# Fitting a minibinder to a mixed polar and hydrophobic surface

How does a small helical protein cover a greasy patch while satisfying the polar groups around it? This site on a DUF3783 domain-containing protein from Eubacteriales poses that problem: valine and methionine lie among serines, glutamine, arginines and lysine. The binder has 88 residues. Every structure and binding outcome here comes from computational prediction, and none is measured.

Target sequence: MAGETVLLYNCSGPQWSKLRQVFVMQKLRMKAVEPGQYGLPLAQVLEGSGESAGVEEEFSDPMLVFCSLTGPQLDRLLGAMKRAKLPPIPLKAVLTPTNRDWTSQQLWQELRREHQAMQERQGK

Starting binder: DEKAEKEFIELIEFIQKMREIALKKVKNVEDEEEVWKVIESFQIELGERLAEIENLTEEQFKYLFNKFLQVDKQLIEEFQKRIKKKKK

In silico complex, binder last:
């Protein structure tokens, strides 16, 4: 397994350049995930070299998956992101033994559902 | 120490080489999306190289990171200069 890595989804525009600079400063490897990979298990996306799998639905939301970071490392990273005043990225996850076999599309759907549920509890 | 100094010099040369390649790619590109792909590729590749290096001093890392930021800025400014000329 690679060292500390972040999987980047839909973060290629100019508004995300500072985000990538933050990741470089934190010594994170970055993998830009293309839609053709959305049907692969997350572990294969992390370890693979750009294989493709059929996908039912692409998504365009920015999303981040943090891999192999310790709790303190993640806390420092999130603090650096806040100090950089980046655009909001609500869809963030950590790679775990539970979700490593999910596809990117499955993770995206789960994170969207969780984000919506959180907003409904707090928005009222 | 000697290993860190060698890696530091190699990274400086890598950044200079990548800067030249990236500037050539940006020079003739009319599509903003292609410019940002060049910038993203540079950022990802540099991040990968920096993550492989464990022996850099804090001073060396800070120097390299500042060089990286200068290149990012140069790439963005070169494209923006071309876009502003099109508006006139």
């Amino acid at each position: 397994m690679a060292g500390e890595t972040v999987l980047l989804y839909n973060c290629s525009g100019p508004q995300w350049s500072k985000l990538r600079q933050v990741f470089v400063m934190q010594k994170l490897r970055m993998k830009a995930v293309e839609p053709g990979q959305y049907g692969l298990p997350l572990a294969q996306v992390l370890e693979g070299s750009g294989e493709s799998a059929g996908v039912e639905e692409e998504f365009s939301d920015p999303m981040l998956v943090f891999c192999s970071l310790t709790g303190p490392q993640l806390d420092r990273l999130l603090g650096a992101m806040k100090r950089a005043k980046l655009p909001p990225i609500p869809l963030k996850a950590v790679l775990t033994p539970t979700n490593r076999d999910w596809t990117s599309q499955q993770l995206w759907q789960e994170l969207r559902r969780e984000h919506q549920a959180m907003q409904e509890r707090q928005g009222k | 120490d000697e290993k860190a100094e060698k890696e530091f010099i190699e990274l400086i040369e890598f950044i200079q080489k990548m800067r030249e390649i990236a500037l050539k790619k940006v020079k003739n590109v009319e599509d903003e999306e292609e410019v940002w792909k060049v910038i993203e590729s540079f950022q990802i590749e540099l991040g990968e190289r920096l993550a492989e290096i464990e022996n850099l001093t804090e001073e060396q890392f800070k120097y390299l990171f500042n060089k990286f930021l200068q290149v990012d800025k140069q790439l963005i400014e070169e494209f923006q200069k071309r876009i502003k000329k099109k508006k006139k």

The binder's helix 2 runs past target S12, S17, R20 and R29, while helix 3 faces target Q21, V24, M25 and K27. Residues belong to the binder unless labelled as the target's. Each trial mutates the incumbent, the best design so far, and is compared with it.

## Helix 3 and the preceding loop

Q: Is binding impaired by F65N, in helix 3?

A: Yes, predicted binding is impaired, so the starting design stays. F65 rests against target V24 and M25, whereas asparagine reaches only the methionine, and neighbouring F68 also loses the valine. A small polar amide probably covers this hydrophobic patch poorly.

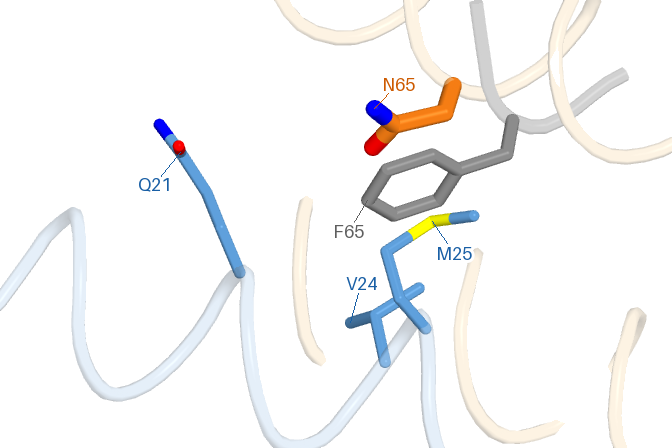
F65N beside target Q21, V24 and M25, with the old side chain gray, the new one orange and target residues blue. Here and below, any dashes link polar atoms that lie close in one sampled model; the text counts only contacts that most of the models share.

Q: Should I prioritize the loop mutation I53T when choosing which binders to make?

A: Yes, prioritize it; predicted binding rises. Isoleucine has no stable contact here, but threonine brings a hydroxyl group and hydrogen-bonds to target K27, a plausible source of the gain. I53T joins the incumbent.

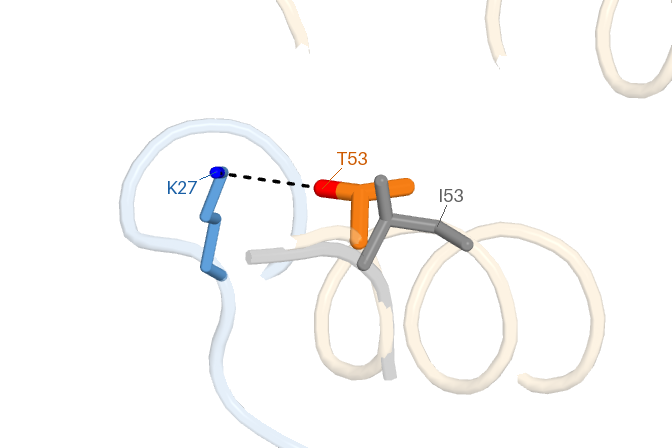
I53T beside target K27.

## Along helix 2

Q: Any binding penalty from E40P with L50I, both in helix 2?

A: Yes, a predicted penalty, and both are dropped. Proline still touches target R20 but loses glutamate's hydrogen bond to target S12. I50 settles against target K27, while T53 loses its bond to that lysine. Proline may also strain the helix, though the two mutations' effects cannot be separated.

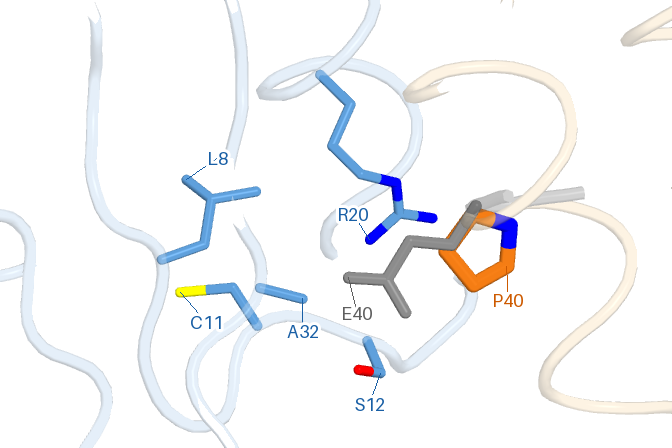
E40P among target L8, C11, S12, R20 and A32.

Q: If the binder carried V29A in a loop and L50M in helix 2, would its binding get stronger?

A: Yes, it is predicted to get stronger, and the pair enters the incumbent. Position 29 has no lasting target contact before or after, and methionine, like leucine, only grazes target V24 and K27. The contacts do not explain the gain, and neither mutation can claim it alone.

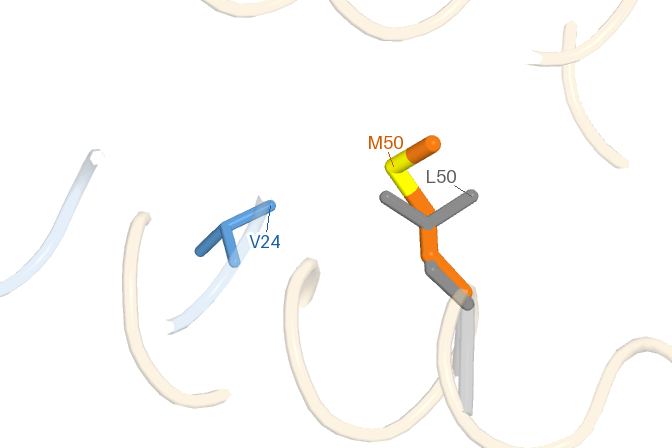
L50M beside target V24.

## The polar contacts and the basic rim

Q: Is binding impaired by D72K, in helix 3?

A: Yes, severely, according to the prediction, and the incumbent stands. Aspartate hydrogen-bonds to target Q21; lysine finds no steady partner, and the binder sits differently on the target. Replacing a short, negative acceptor with a long, positive donor may remove an anchor that sets the orientation.

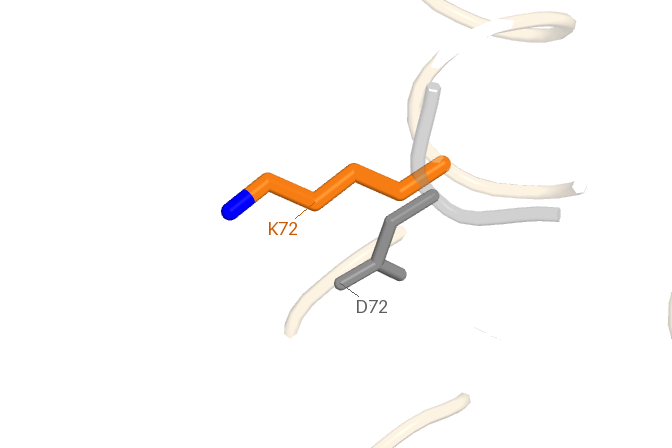
D72K, with the old binder laid onto the new pose and no target residue near enough to draw.

Q: Should I prioritize Q43E, in helix 2?

A: No particular reason; predicted binding is about unchanged, so Q43 stays. Glutamine hydrogen-bonds to target R20 and to both the side chain and backbone of target S17. Glutamate loses the backbone bond and engages the arginine through a salt bridge, apparently an even trade.

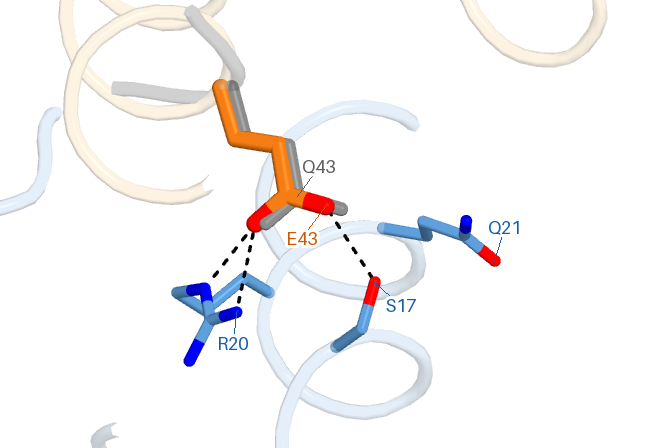
Q43E beside target S17, R20 and Q21.

Q: Any binding penalty from A51V, late in helix 2?

A: Yes, modelled binding pays a penalty, and alanine stays. Both side chains touch target K27 and R29, but with valine, T53 loses its hydrogen bonds to the lysine. New salt bridges, from K37 to target E34 and from E52 to target R29, do not compensate. The branched side chain may be too bulky for this close approach.

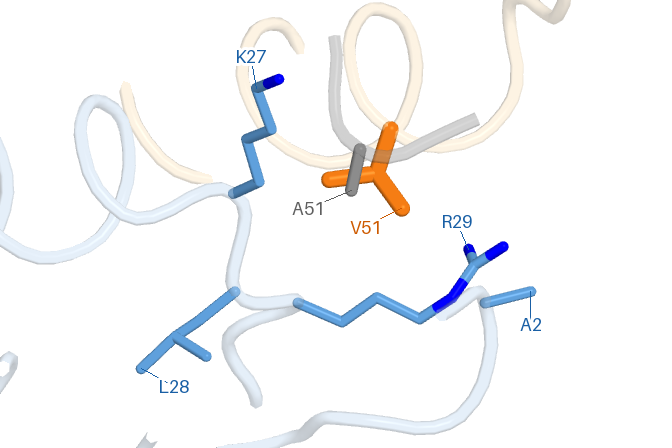
A51V among target A2, K27, L28 and R29.

Q: If the binder carried D72Y, would it hold the target more strongly?

A: No, predicted binding would weaken greatly, so D72 remains. Tyrosine bonds to and leans on target S17 instead of bonding to target Q21, while W36 loses its packing against that serine and Q43 loses a hydrogen bond to it. The ring seems to displace useful contacts without doing aspartate's job.

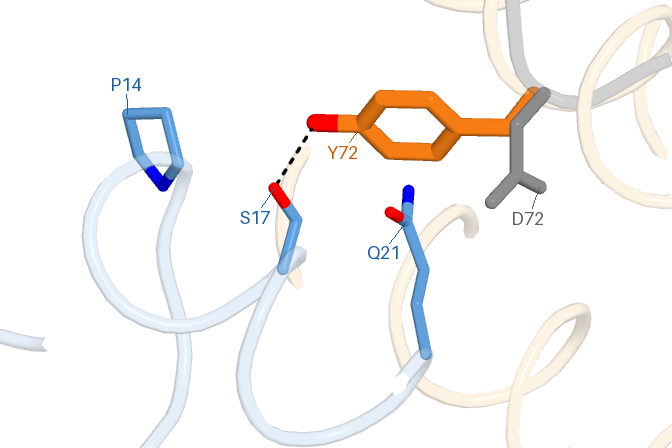
D72Y beside target P14, S17 and Q21.

## Across both contact helices

Q: Is binding impaired by F65E with D72I, both in helix 3?

A: Yes, the prediction is far worse, and the pair is discarded. The variant cannot be placed reliably on the target, so its contacts are unknown. In the incumbent, F65 covers target Q21, V24 and M25, and D72 bonds to the glutamine. Putting charge on a greasy patch and removing a hydrogen-bond acceptor could each contribute.

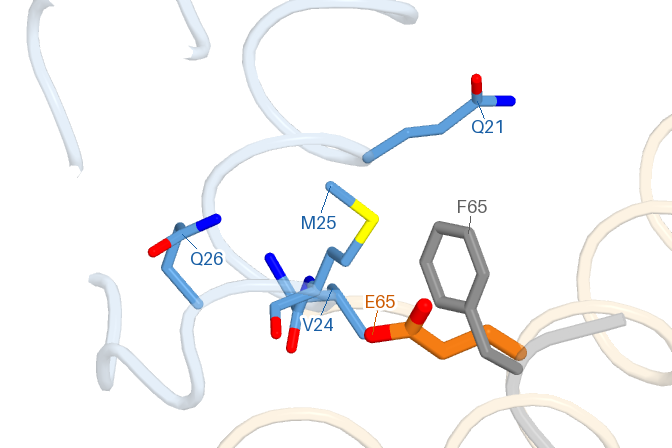
F65E, with the variant laid onto the earlier design's pose, beside target Q21, V24, M25 and Q26.

Q: Should I prioritize a binder with Q43A in helix 2 and F61L in helix 3?

A: No, deprioritize it; computed binding falls. Alanine still touches target R20 but cannot make glutamine's hydrogen bonds. Leucine only brushes target M25 and K27, where phenylalanine lies against both. Either loss could matter, and neither mutation is kept.

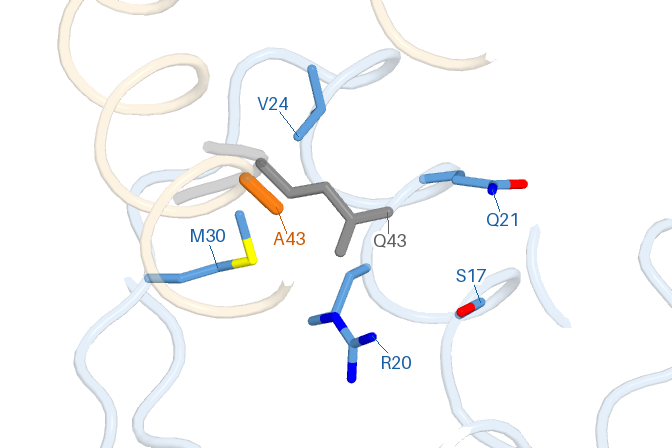
Q43A among target S17, R20, Q21, V24 and M30.

Q: Any binding penalty from E40R, in helix 2?

A: Yes, a large predicted penalty, so E40 stays. Arginine gains a salt bridge to target E34 and contact with target A32, but gives up the hydrogen bond to target S12. It also puts positive charge against target R20, which may outweigh what it gains.

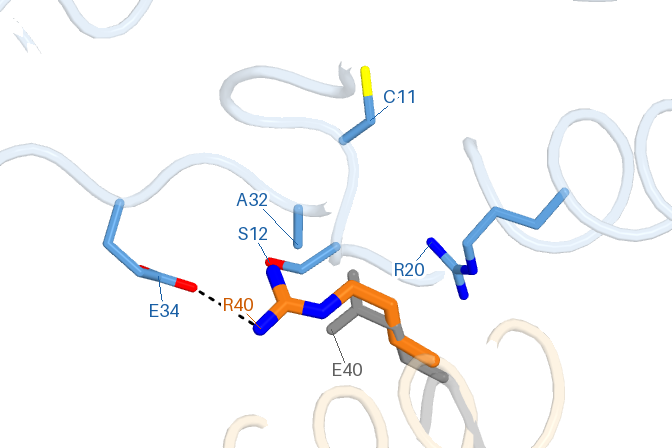
E40R among target C11, S12, R20, A32 and E34.

Q: If the binder carried E48R in helix 2 and F68W in helix 3, would binding get stronger?

A: No, it is expected to weaken sharply, and the incumbent holds. E48 lies against target R29, which arginine scarcely touches. Tryptophan keeps phenylalanine's contacts with target Q21 and V24, but D72 loses its bond to the glutamine. Charge repulsion and crowding are both plausible, and this trial cannot distinguish them.

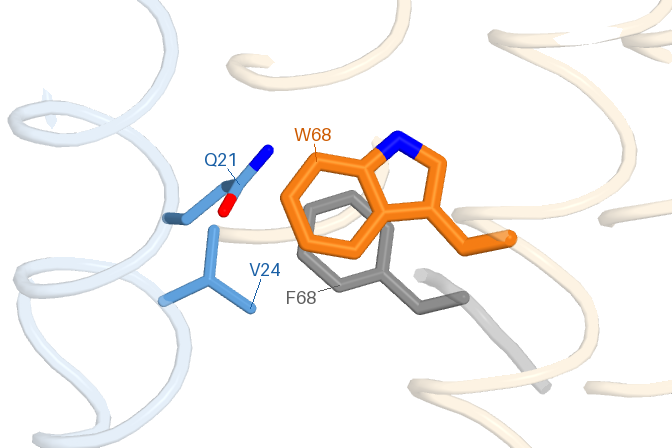
F68W beside target Q21 and V24.

Q: Is binding impaired by E40L with F68M?

A: No, predicted binding is roughly preserved, which leaves the incumbent in place. Leucine stays against target S12 and R20 without glutamate's hydrogen bond, and methionine takes over the ring's contacts with target Q21 and V24. A level result can mean two neutral mutations or two that cancel.

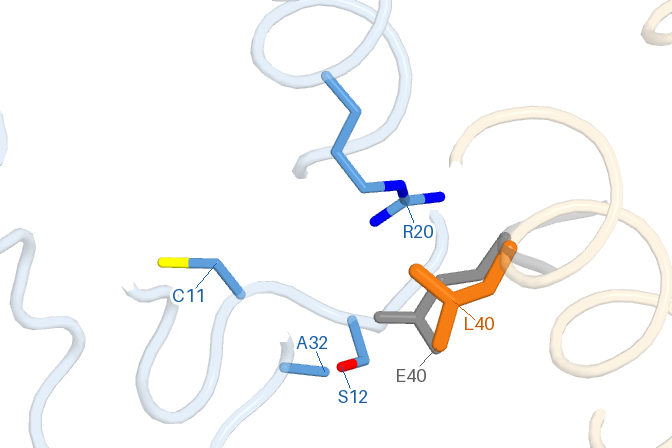
E40L among target C11, S12, R20 and A32.

Q: Should I prioritize F68M on its own?

A: Yes, prioritize it; modelled binding rises, and F68M joins the incumbent. Position 68 still touches target Q21 and V24, and M50 now settles onto that valine too, although T53 loses its hydrogen bonds to target K27. Flexible methionine may allow a closer fit than the rigid ring. The result also suggests that E40L offsets this gain in the previous trial.

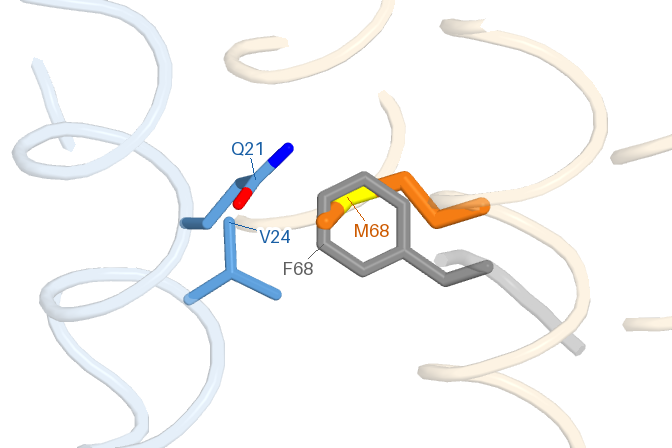
F68M beside target Q21 and V24.

Q: Any binding penalty from Q43E, now that M68 is in place?

A: None is predicted, and no bonus either, so Q43 stays. A salt bridge to target R20 replaces glutamine's hydrogen bonds to target S17 and R20. Elsewhere, E40 loses its bond to target S12, and M68 and D72 lose their hold on target Q21. The charge pairing may balance these losses.

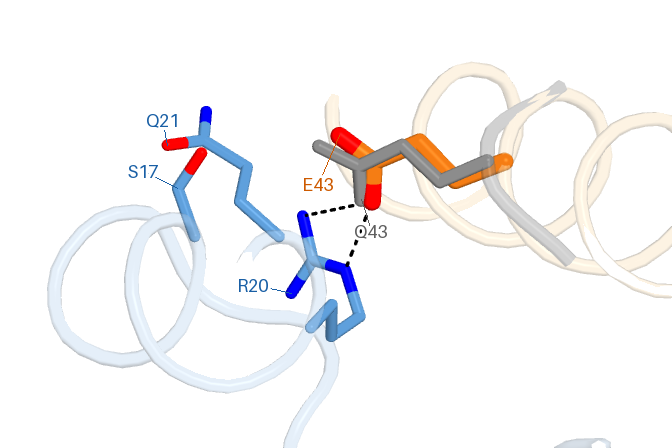
Q43E with target S17, R20 and Q21 nearby.

## The periphery and the hydrophobic patch

Q: If the binder carried Q74E, in helix 3, would its binding get stronger?

A: No, computed binding would stay about the same, and the mutation is not kept. Neither side chain makes a persistent target contact, so the added charge probably has little to act on.

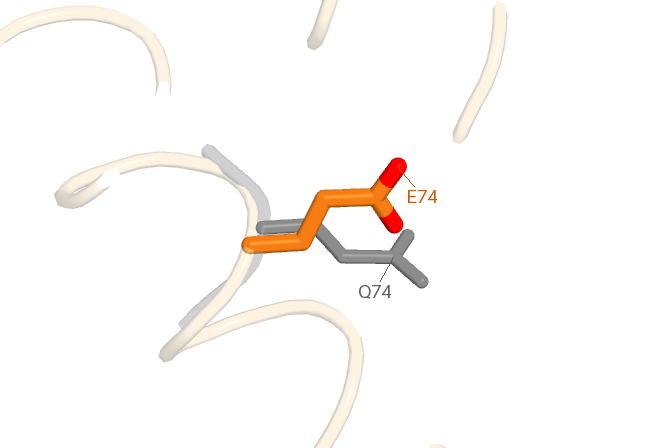
Q74E, with no target residue close enough to draw.

Q: Is binding impaired by A51W, in helix 2?

A: Yes, it is predicted to be impaired, and A51 remains. Tryptophan keeps target R29 and reaches target G3, but leaves target K27. Meanwhile E48 comes off target R29 and M50 off target V24. As with valine, extra bulk here seems to disturb the neighbours.

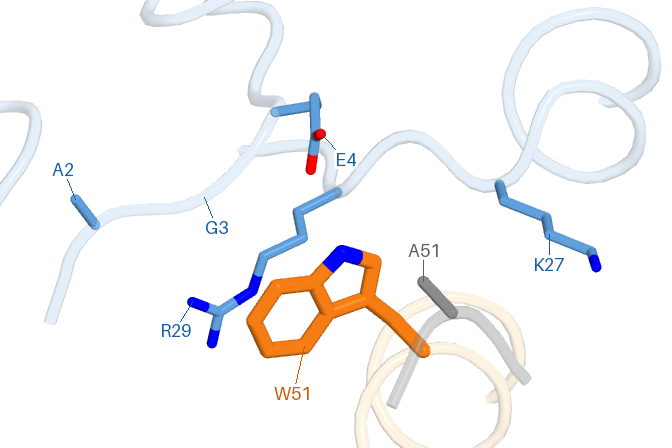
A51W among target A2, G3, E4, K27 and R29.

Q: Should I prioritize F61W, in helix 3?

A: No, deprioritize it; predicted binding falls, so F61 stays. Phenylalanine spans target M25 and K27, whereas tryptophan touches only the lysine, which A51 no longer reaches. The larger ring probably fits this space less well.

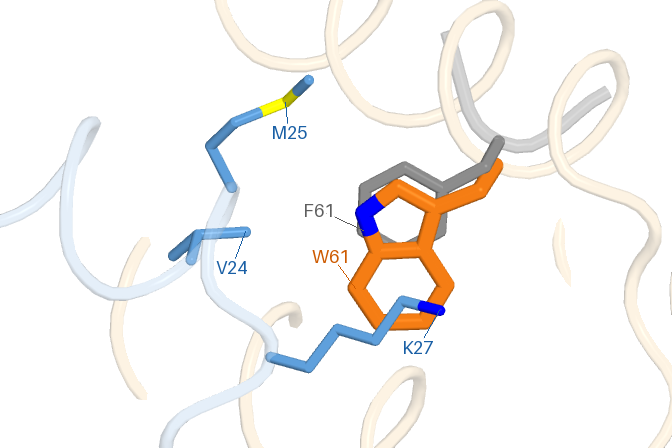
F61W beside target V24, M25 and K27.

Q: Any binding penalty from F65M, in helix 3?

A: None in the prediction, and no bonus either, so the incumbent stands. Methionine gives up target Q21 but covers target V24 and M25, and T53 regains its hydrogen bonds to target K27. Compared with F65N, this suggests that hydrophobic coverage matters more here than an aromatic ring.

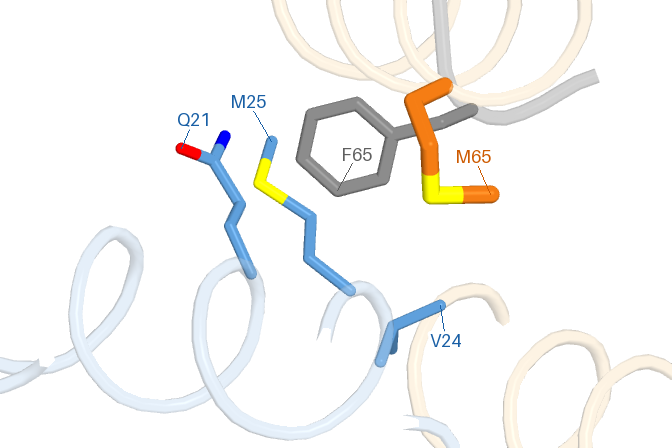
F65M beside target Q21, V24 and M25.

## The whole interface

The best design carries V29A, L50M, I53T and F68M. It is predicted to bind far better than the starting design, and its interface is modelled with confidence.

Final binder: DEKAEKEFIELIEFIQKMREIALKKVKNAEDEEEVWKVIESFQIELGERMAETENLTEEQFKYLFNKMLQVDKQLIEEFQKRIKKKKK

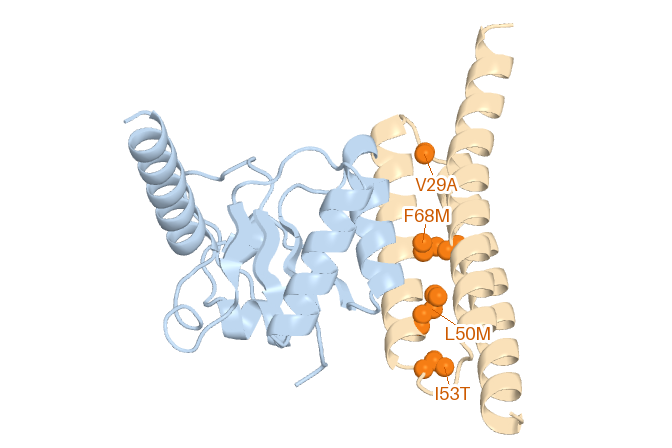
The final complex, with the target pale blue, the binder pale orange and side chains that differ from the start as orange spheres.

What does this target want from a binder? Around target V24 and M25, the predictions favor hydrophobic side chains that fit: phenylalanine at 61, phenylalanine or methionine at 65, and methionine at 68. M50 joins this patch, though its benefit is seen only together with V29A. W36, I44 and L69 also pack against the target but are untested.

Among the polar contacts, they favor aspartate at 72 facing target Q21, glutamate at 40 beside target S12 and R20, and glutamine or glutamate at 43. Near target K27 and R29, they favor a small alanine at 51 and threonine over isoleucine at 53, although threonine's hydrogen bond comes and goes. E48 is retained there, but is never tested alone.

The predictions argue against positive charge at 40 or 72, tyrosine at 72, a small polar residue at 65, and extra bulk at 51 or 61. They favor keeping neighbouring contacts well fitted, since a new salt bridge or a larger ring is no assurance of a gain.